Target, a DUF5680 domain-containing protein from Paenibacillus (possibly a single domain of it): MSRLKDLSKDKETIMLRLIGSPDLCKALYYPDSDFLDKPDIEDGSDLFYENIYPTSKVPELSVEAKSYITMAFRGYGPINNRFTKGYIYLYVIIHNSLMRTDYGFLRSDYLLDEINKLMDGQRGIGIGKTNFYKMDEMYVNDSYAGFYTSFKLVE

Starting design, a 65-residue minibinder: SEKEKELNDMIDFFKEQIEDGVQSKLFARMAKKLMKRLEAAKGGNFTEDEQKLFNQLKELYEAYK

The site on the target takes in helical residues L4, K5, S8, K9, K11, E12, M15, L16, I19, G44, S45 and D46, and loop residues D43, F48, Y49, E50, Y53, P54, K57 and E60. All structures and effects of sequence changes described here are inferred from a predictive model, not measured.

Substitutions are always in the binder, and each variant is compared with the running best. At first that is the starting design, which the model cannot place on the target with confidence.

Q: What happens with E6R and Q17D in helix 1, plus L26I in helix 2?

A: The variant is less likely to bind, by the model, and is set aside. It reverses one charge, adds another and moves the branch point of a hydrophobic side chain. Neither design docks reliably, so no contact explains the drop.

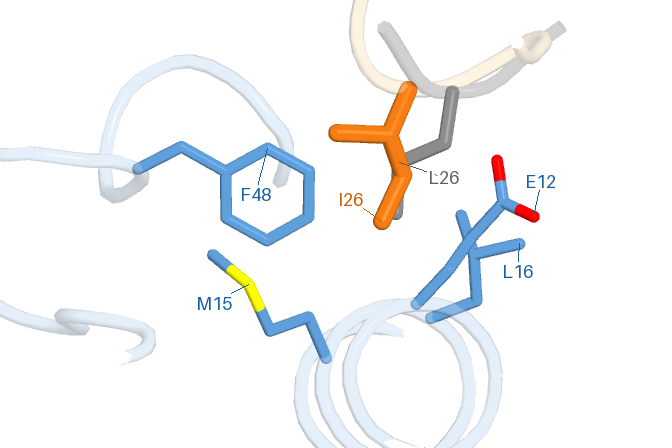
L26I near target E12, M15, L16 and F48, with the old side chain gray, the new one orange and target residues blue. Here and below, any dashes link polar atoms that lie close in one sampled model; the description keeps to bonds found in a majority of the models.

Q: How does the binder fare with F14Q in helix 1 and K33Y in helix 2?

A: A weaker binder is expected. One aromatic ring gives way to an amide while another replaces a positive charge, but the placement stays uncertain and neither change can be singled out.

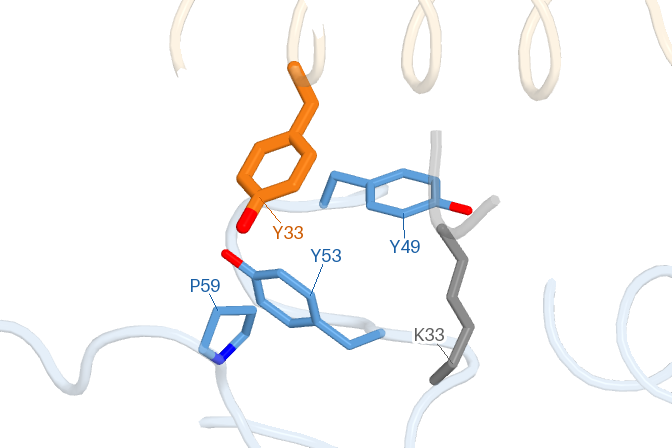
K33Y with target Y49, Y53 and P59.

Q: What about E16D in helix 1 together with K33E in helix 2?

A: Binding becomes less likely, by the model. The pair shortens one acid and turns a lysine into another, making the binder more negative. There is no dependable interface in which to look for a cause.

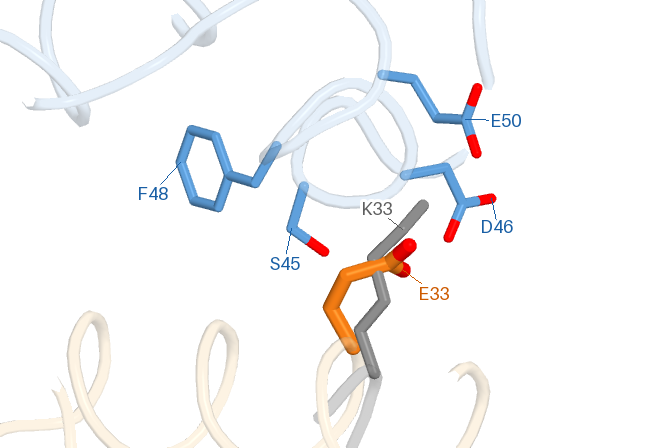
K33E alongside target S45, D46, F48 and E50.

Q: What is the effect of E6F in helix 1 with R29K and R37V in helix 2?

A: This variant is expected to bind more weakly. Two charged side chains become hydrophobic and an arginine loses its guanidinium group, yet no clear binding mode emerges.

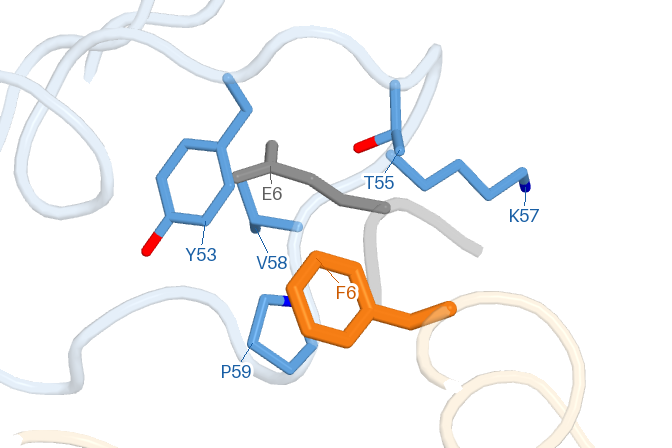
E6F near target Y53, T55, K57, V58 and P59.

Q: Where do D9F and F13D in helix 1, with K33H in helix 2, leave the design?

A: They leave it less likely to bind, by the model. An acid and an aromatic ring trade places one helical turn apart, and a lysine becomes a shorter, mostly neutral histidine. The docking is too uncertain to say which matters.

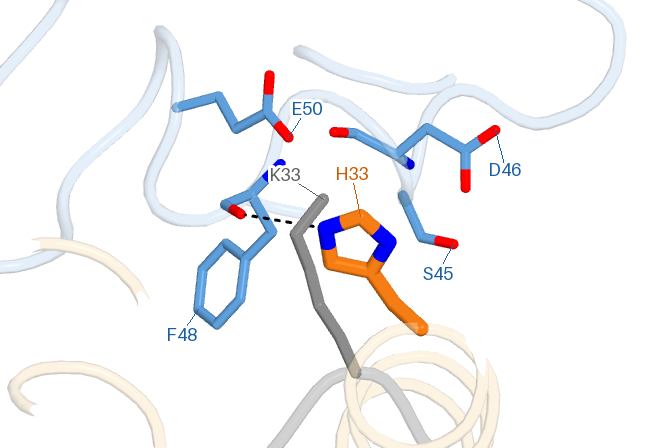
K33H with target S45, D46, F48 and E50.

Q: What follows from E2D and E6K in helix 1, combined with R29W in helix 2?

A: Predicted binding weakens. A shorter acid, a reversed charge and a bulky indole leave the binder without a settled position, and the reason for the decline is unclear.

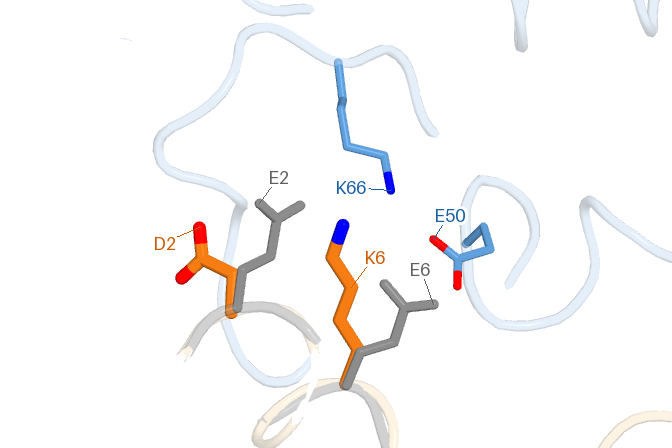
E6K and E2D with target E50 and K66.

Q: How do D9Q in helix 1 and L26V and K33I in helix 2 affect binding?

A: The model makes binding less likely. Two charges go, and two β-branched residues enter helix 2. Such residues generally suit helices less well, but there are no reliable contacts to support an explanation. The starting design remains the running best.

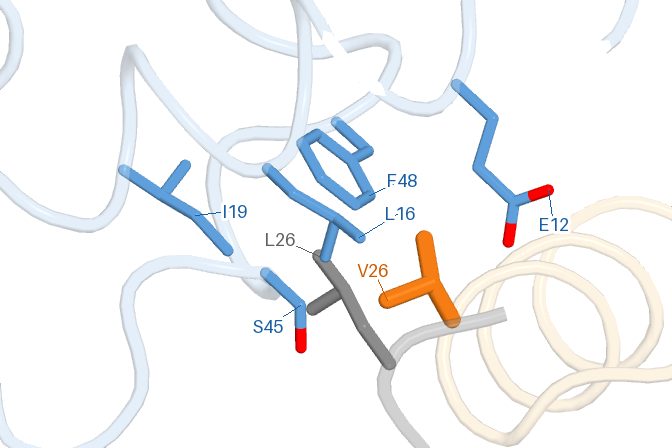
L26V among target E12, L16, I19, S45 and F48.

Q: What does V22P do, in the loop between helices 1 and 2?

A: It makes the design more likely to bind, by the model, and becomes the running best. The binder now has a confident placement, with its P22 resting against target E12 and L16. Proline restricts the backbone, so it may hold the loop in a shape that presents both helices to the target.

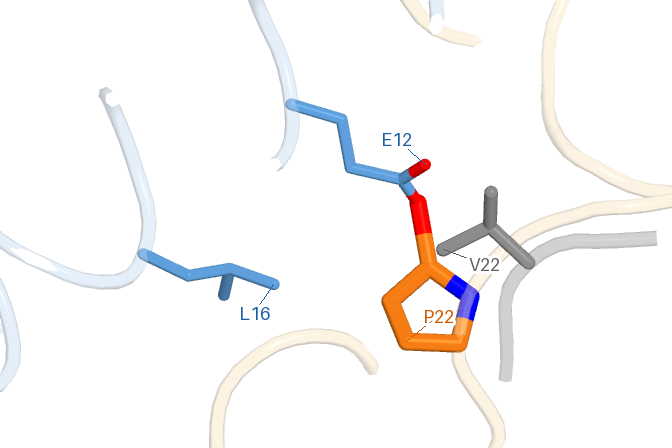
V22P beside target E12 and L16.

Q: With P22 in place, what comes of M10L in helix 1?

A: The variant is expected to be a much weaker binder. Binder M10 lies against the rings of target F48 and Y49, and with leucine the whole placement becomes uncertain. Both side chains are hydrophobic, so the long, flexible, unbranched shape of methionine is probably what fits here.

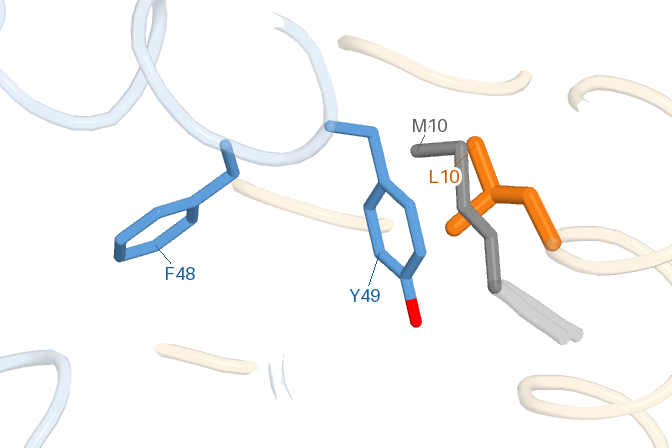
M10L next to target F48 and Y49.

Q: What is the result of P22R in the loop?

A: Binding is far less likely, by the model. Proline's contacts with target E12 and L16 disappear along with any reliable docking. Arginine could in principle pair with that glutamate, but in this sequence the ring's packing or backbone restraint seems to count for more.

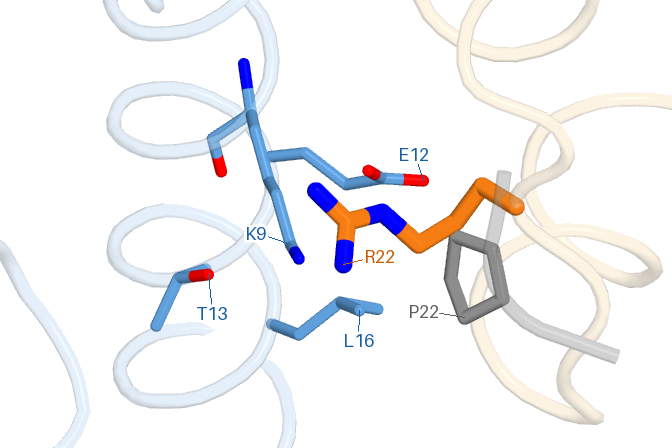
P22R with target K9, E12, T13 and L16.

Q: How does R29H in helix 2 turn out?

A: Much weaker binding is expected. Binder R29 touches target D43, whereas the histidine variant cannot be placed with confidence. Histidine is shorter and largely uncharged, so it probably makes a poorer partner for this acidic loop residue.

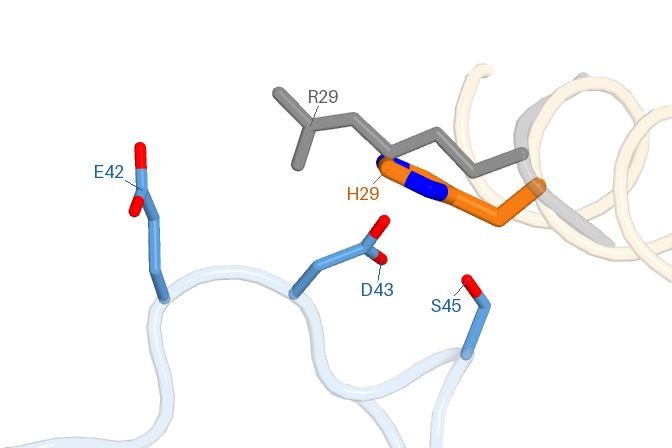
R29H near target E42, D43 and S45.

Q: What happens when Q17M in helix 1 is paired with F27M in helix 2?

A: The design is expected to be a stronger binder, and both substitutions join the running best. Binder Q17 lies against target S8 and E12, while M17 covers E12 and the hydrophobic L16. Binder F27 also packs against E12 and L16, but M27 only grazes L16. Methionine at 17 may therefore take over surface that the ring vacates, though neither substitution is tested alone.

Elsewhere, binder E6 gains contact with target Y53, and binder K5 leaves the like-charged target K57. There are apparent costs too. Binder D9 comes off target Y49 and binder P22 off target E12, while the binder's acidic E16 and D20 move close to that same glutamate.

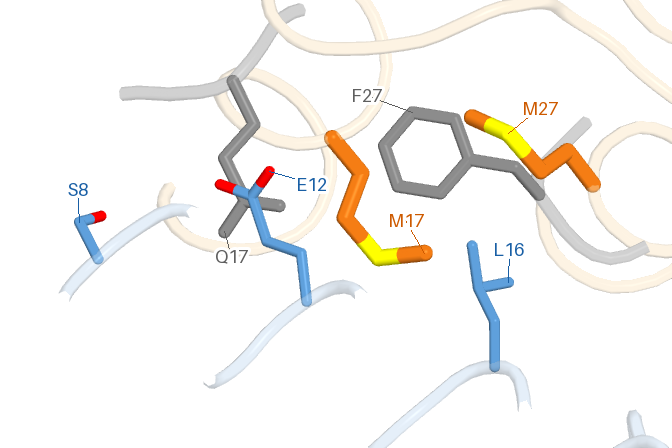
Q17M and F27M with target S8, E12 and L16.

Q: What do E6D and F14Y, both in helix 1, do to the running best?

A: They make it far less likely to bind, by the model. Binder E6 rests on target Y53 and binder F14 on target F48, but the variant has no dependable placement. Aspartate may fall short of the tyrosine, or the added hydroxyl may sit badly in a nonpolar contact. The two effects cannot be separated.

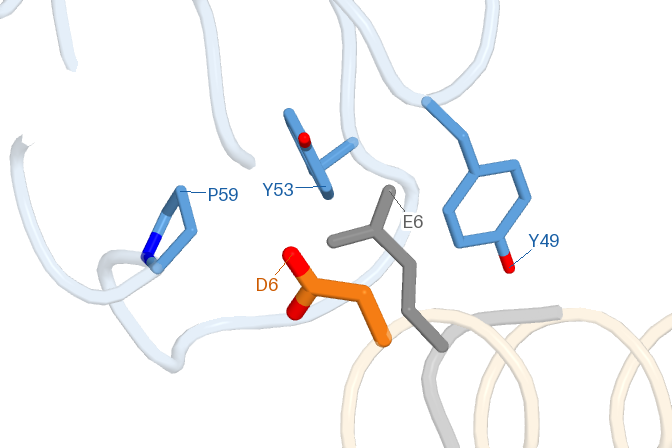
E6D near target Y49, Y53 and P59.

Q: What is the outcome of D20N in helix 1, P22R in the loop and M30F in helix 2?

A: Predicted binding is stronger, and all three pass into the running best. The binder shifts on the target. Its D20 forms a salt bridge with target K5 and touches K9 and E12, which puts acid beside acid. Neutral N20 instead lies against target L4 and K5. Binder P22 by now has no consistent contact, whereas R22 runs along target S8, K9 and E12 and forms a salt bridge with E12. Binder M30 touches target I19, S45 and F48, while F30 meets the aromatic pair F48 and Y49.

In the shift, binder E16 gains a salt bridge to target K11, and binder E2 comes up against the like-charged target E60. Binder M10 leaves target F48, and binder F13 leaves target K11 and E12.

P22R alone sharply lowers predicted binding in the earlier sequence, so its effect seems to depend on its surroundings. Proline may now be easier to give up, and removing the acid at 20 may help arginine approach target E12. No single substitution can take the credit.

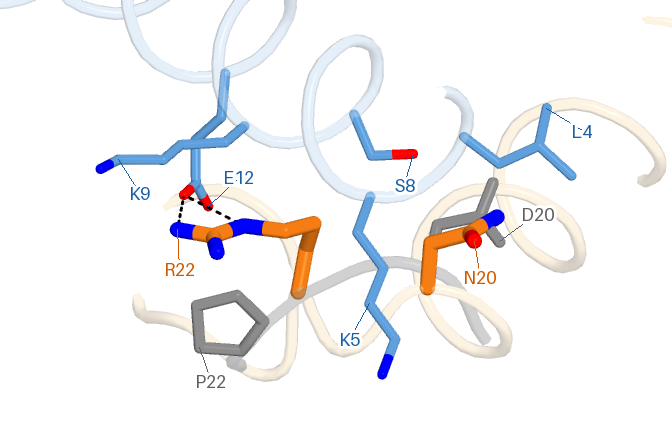
D20N and P22R with target L4, K5, S8, K9 and E12.

Q: How does helix 1 respond to D9A, M10Q and F13H?

A: The variant is expected to be a far weaker binder, and it no longer docks reliably. In the running best, binder D9 just brushes target Y49 and K57, binder M10 sits on Y49, and binder F13 covers M15 and P54. Making the latter two binder side chains more polar probably undermines hydrophobic packing, although the three changes are only seen together.

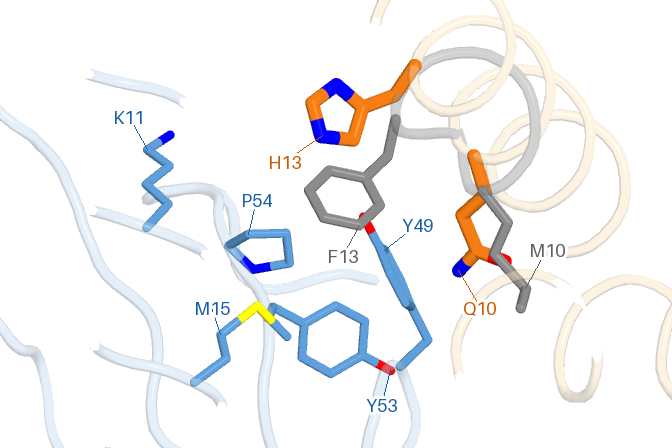
F13H and M10Q among target K11, M15, Y49, Y53 and P54.

Q: What about E16Y and N20A in helix 1, with L26I in helix 2?

A: By the model, this variant is much less likely to bind. Binder Y16 touches target S8 but cannot replace the salt bridge from E16 to target K11. Binder A20 makes no lasting contact, where N20 reaches target L4 and K5. Binder L26 nestles among target E12, M15, L16 and F48, while I26 meets only I19. Binder K33 also loses its hydrogen bond to the backbone of target F48. Any of these losses could contribute.

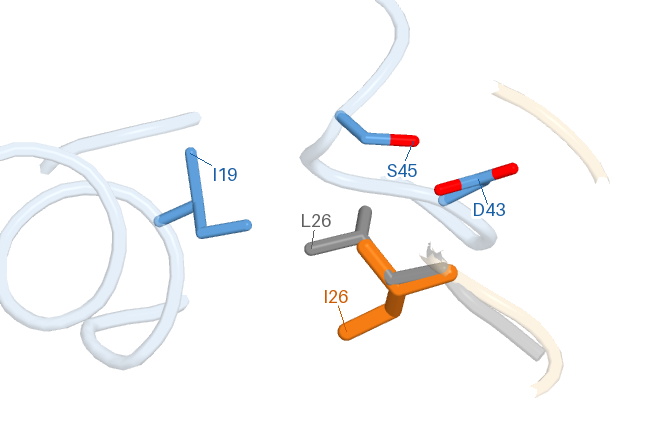
L26I with target I19, D43 and S45.

Q: What does K5R, early in binder helix 1, change?

A: Expected binding is about the same, and the running best keeps its lysine. Neither side chain makes steady contact with the target, and both are positive, which probably explains the tolerance.

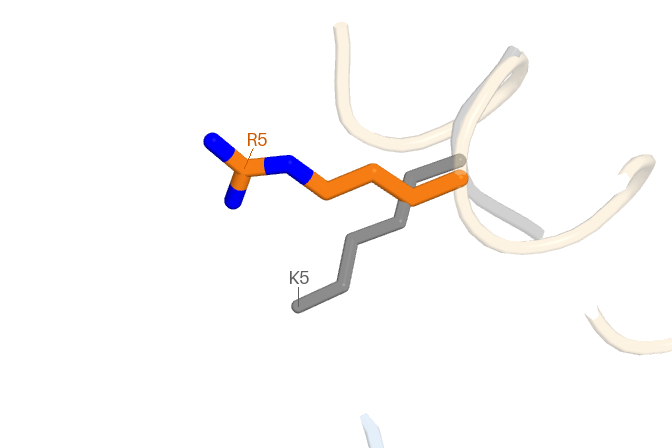
K5R, with no target residue close enough to be drawn.

Q: What is the effect of F13V in helix 1?

A: A much weaker binder is predicted. Binder F13 spans target M15 and P54, and with valine the model loses confidence in the placement. Valine is hydrophobic too, so the ring's size and reach appear to matter, though valine's poorer fit to a helix could also contribute.

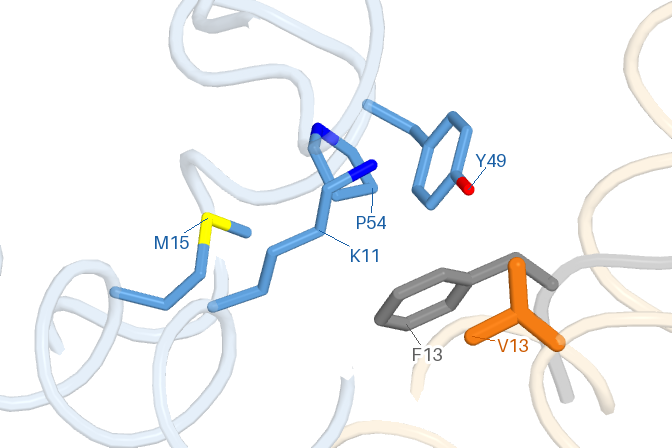
F13V near target K11, M15, Y49 and P54.

Q: How do E6I in helix 1 and K33E in helix 2 work out?

A: The variant is about as likely to bind, by the model, and is not carried forward. Binder E6 packs against target Y49 and Y53 and hydrogen-bonds to Y53, while I6 keeps only the Y49 contact. Binder K33 lies on target F48 and hydrogen-bonds to the backbones of D46 and F48, whereas E33 brings a like charge near D46.

New contacts may offset these losses. Binder K32 and K36 form salt bridges with target D43 and D46 respectively, and binder F13 reaches target Y49, although binder R29 stops packing against target S45.

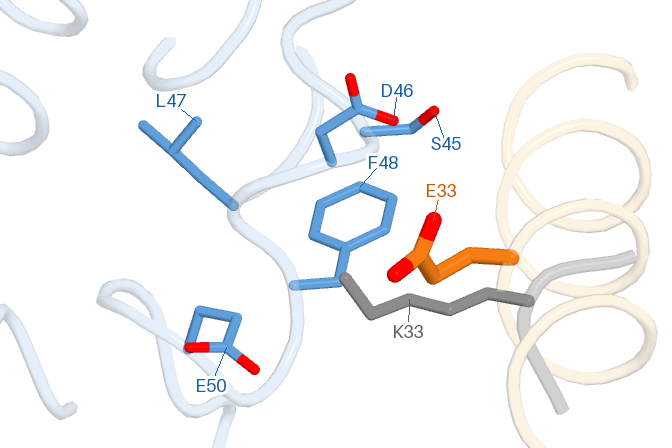
K33E alongside target S45, D46, L47, F48 and E50.

The best design overall carries Q17M, D20N, V22R (by way of proline), F27M and M30F. It has a confidently modelled interface and is expected to be a far stronger binder than the starting design.

Final design: SEKEKELNDMIDFFKEMIENGRQSKLMARFAKKLMKRLEAAKGGNFTEDEQKLFNQLKELYEAYK

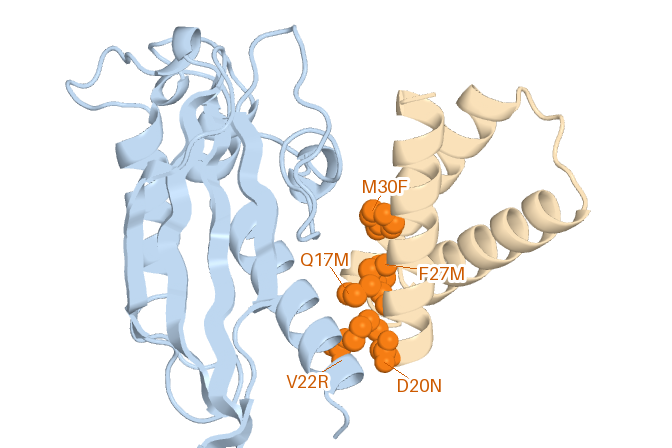
The whole final complex, with the target pale blue, the binder pale orange and side chains that differ from the start as orange spheres.

For this target, the predictions favor a hydrophobic center with well-fitted side chains. Binder position 13 needs a large ring over target M15 and P54, and position 10 suits a flexible methionine against target Y49. Binder L26 sits among target M15, L16 and F48, and binder F30 against F48 and Y49, though the evidence for these two comes from combined substitutions.

Around that center, the predictions favor complementary charge. Binder R29 pairs with target D43, binder R22 with target E12, and binder E16 with target K11. Binder R37 pairs with target E50, though it is never changed alone. Neutral binder M17 and N20 lie along the target's first helix, and binder S24 hydrogen-bonds to target E12. The loop depends on context, with proline favored at 22 at first and arginine only after other substitutions. There is more freedom at binder position 5, and at 6 and 33 when changed together to isoleucine and glutamate.

The predictions argue most clearly against shrinking binder F13 to valine and, in the earlier binding mode, against leucine at 10 or histidine at 29. They also discourage combinations that add polarity at 10, 13 or 14, or that disturb 16, 20 and 26 together.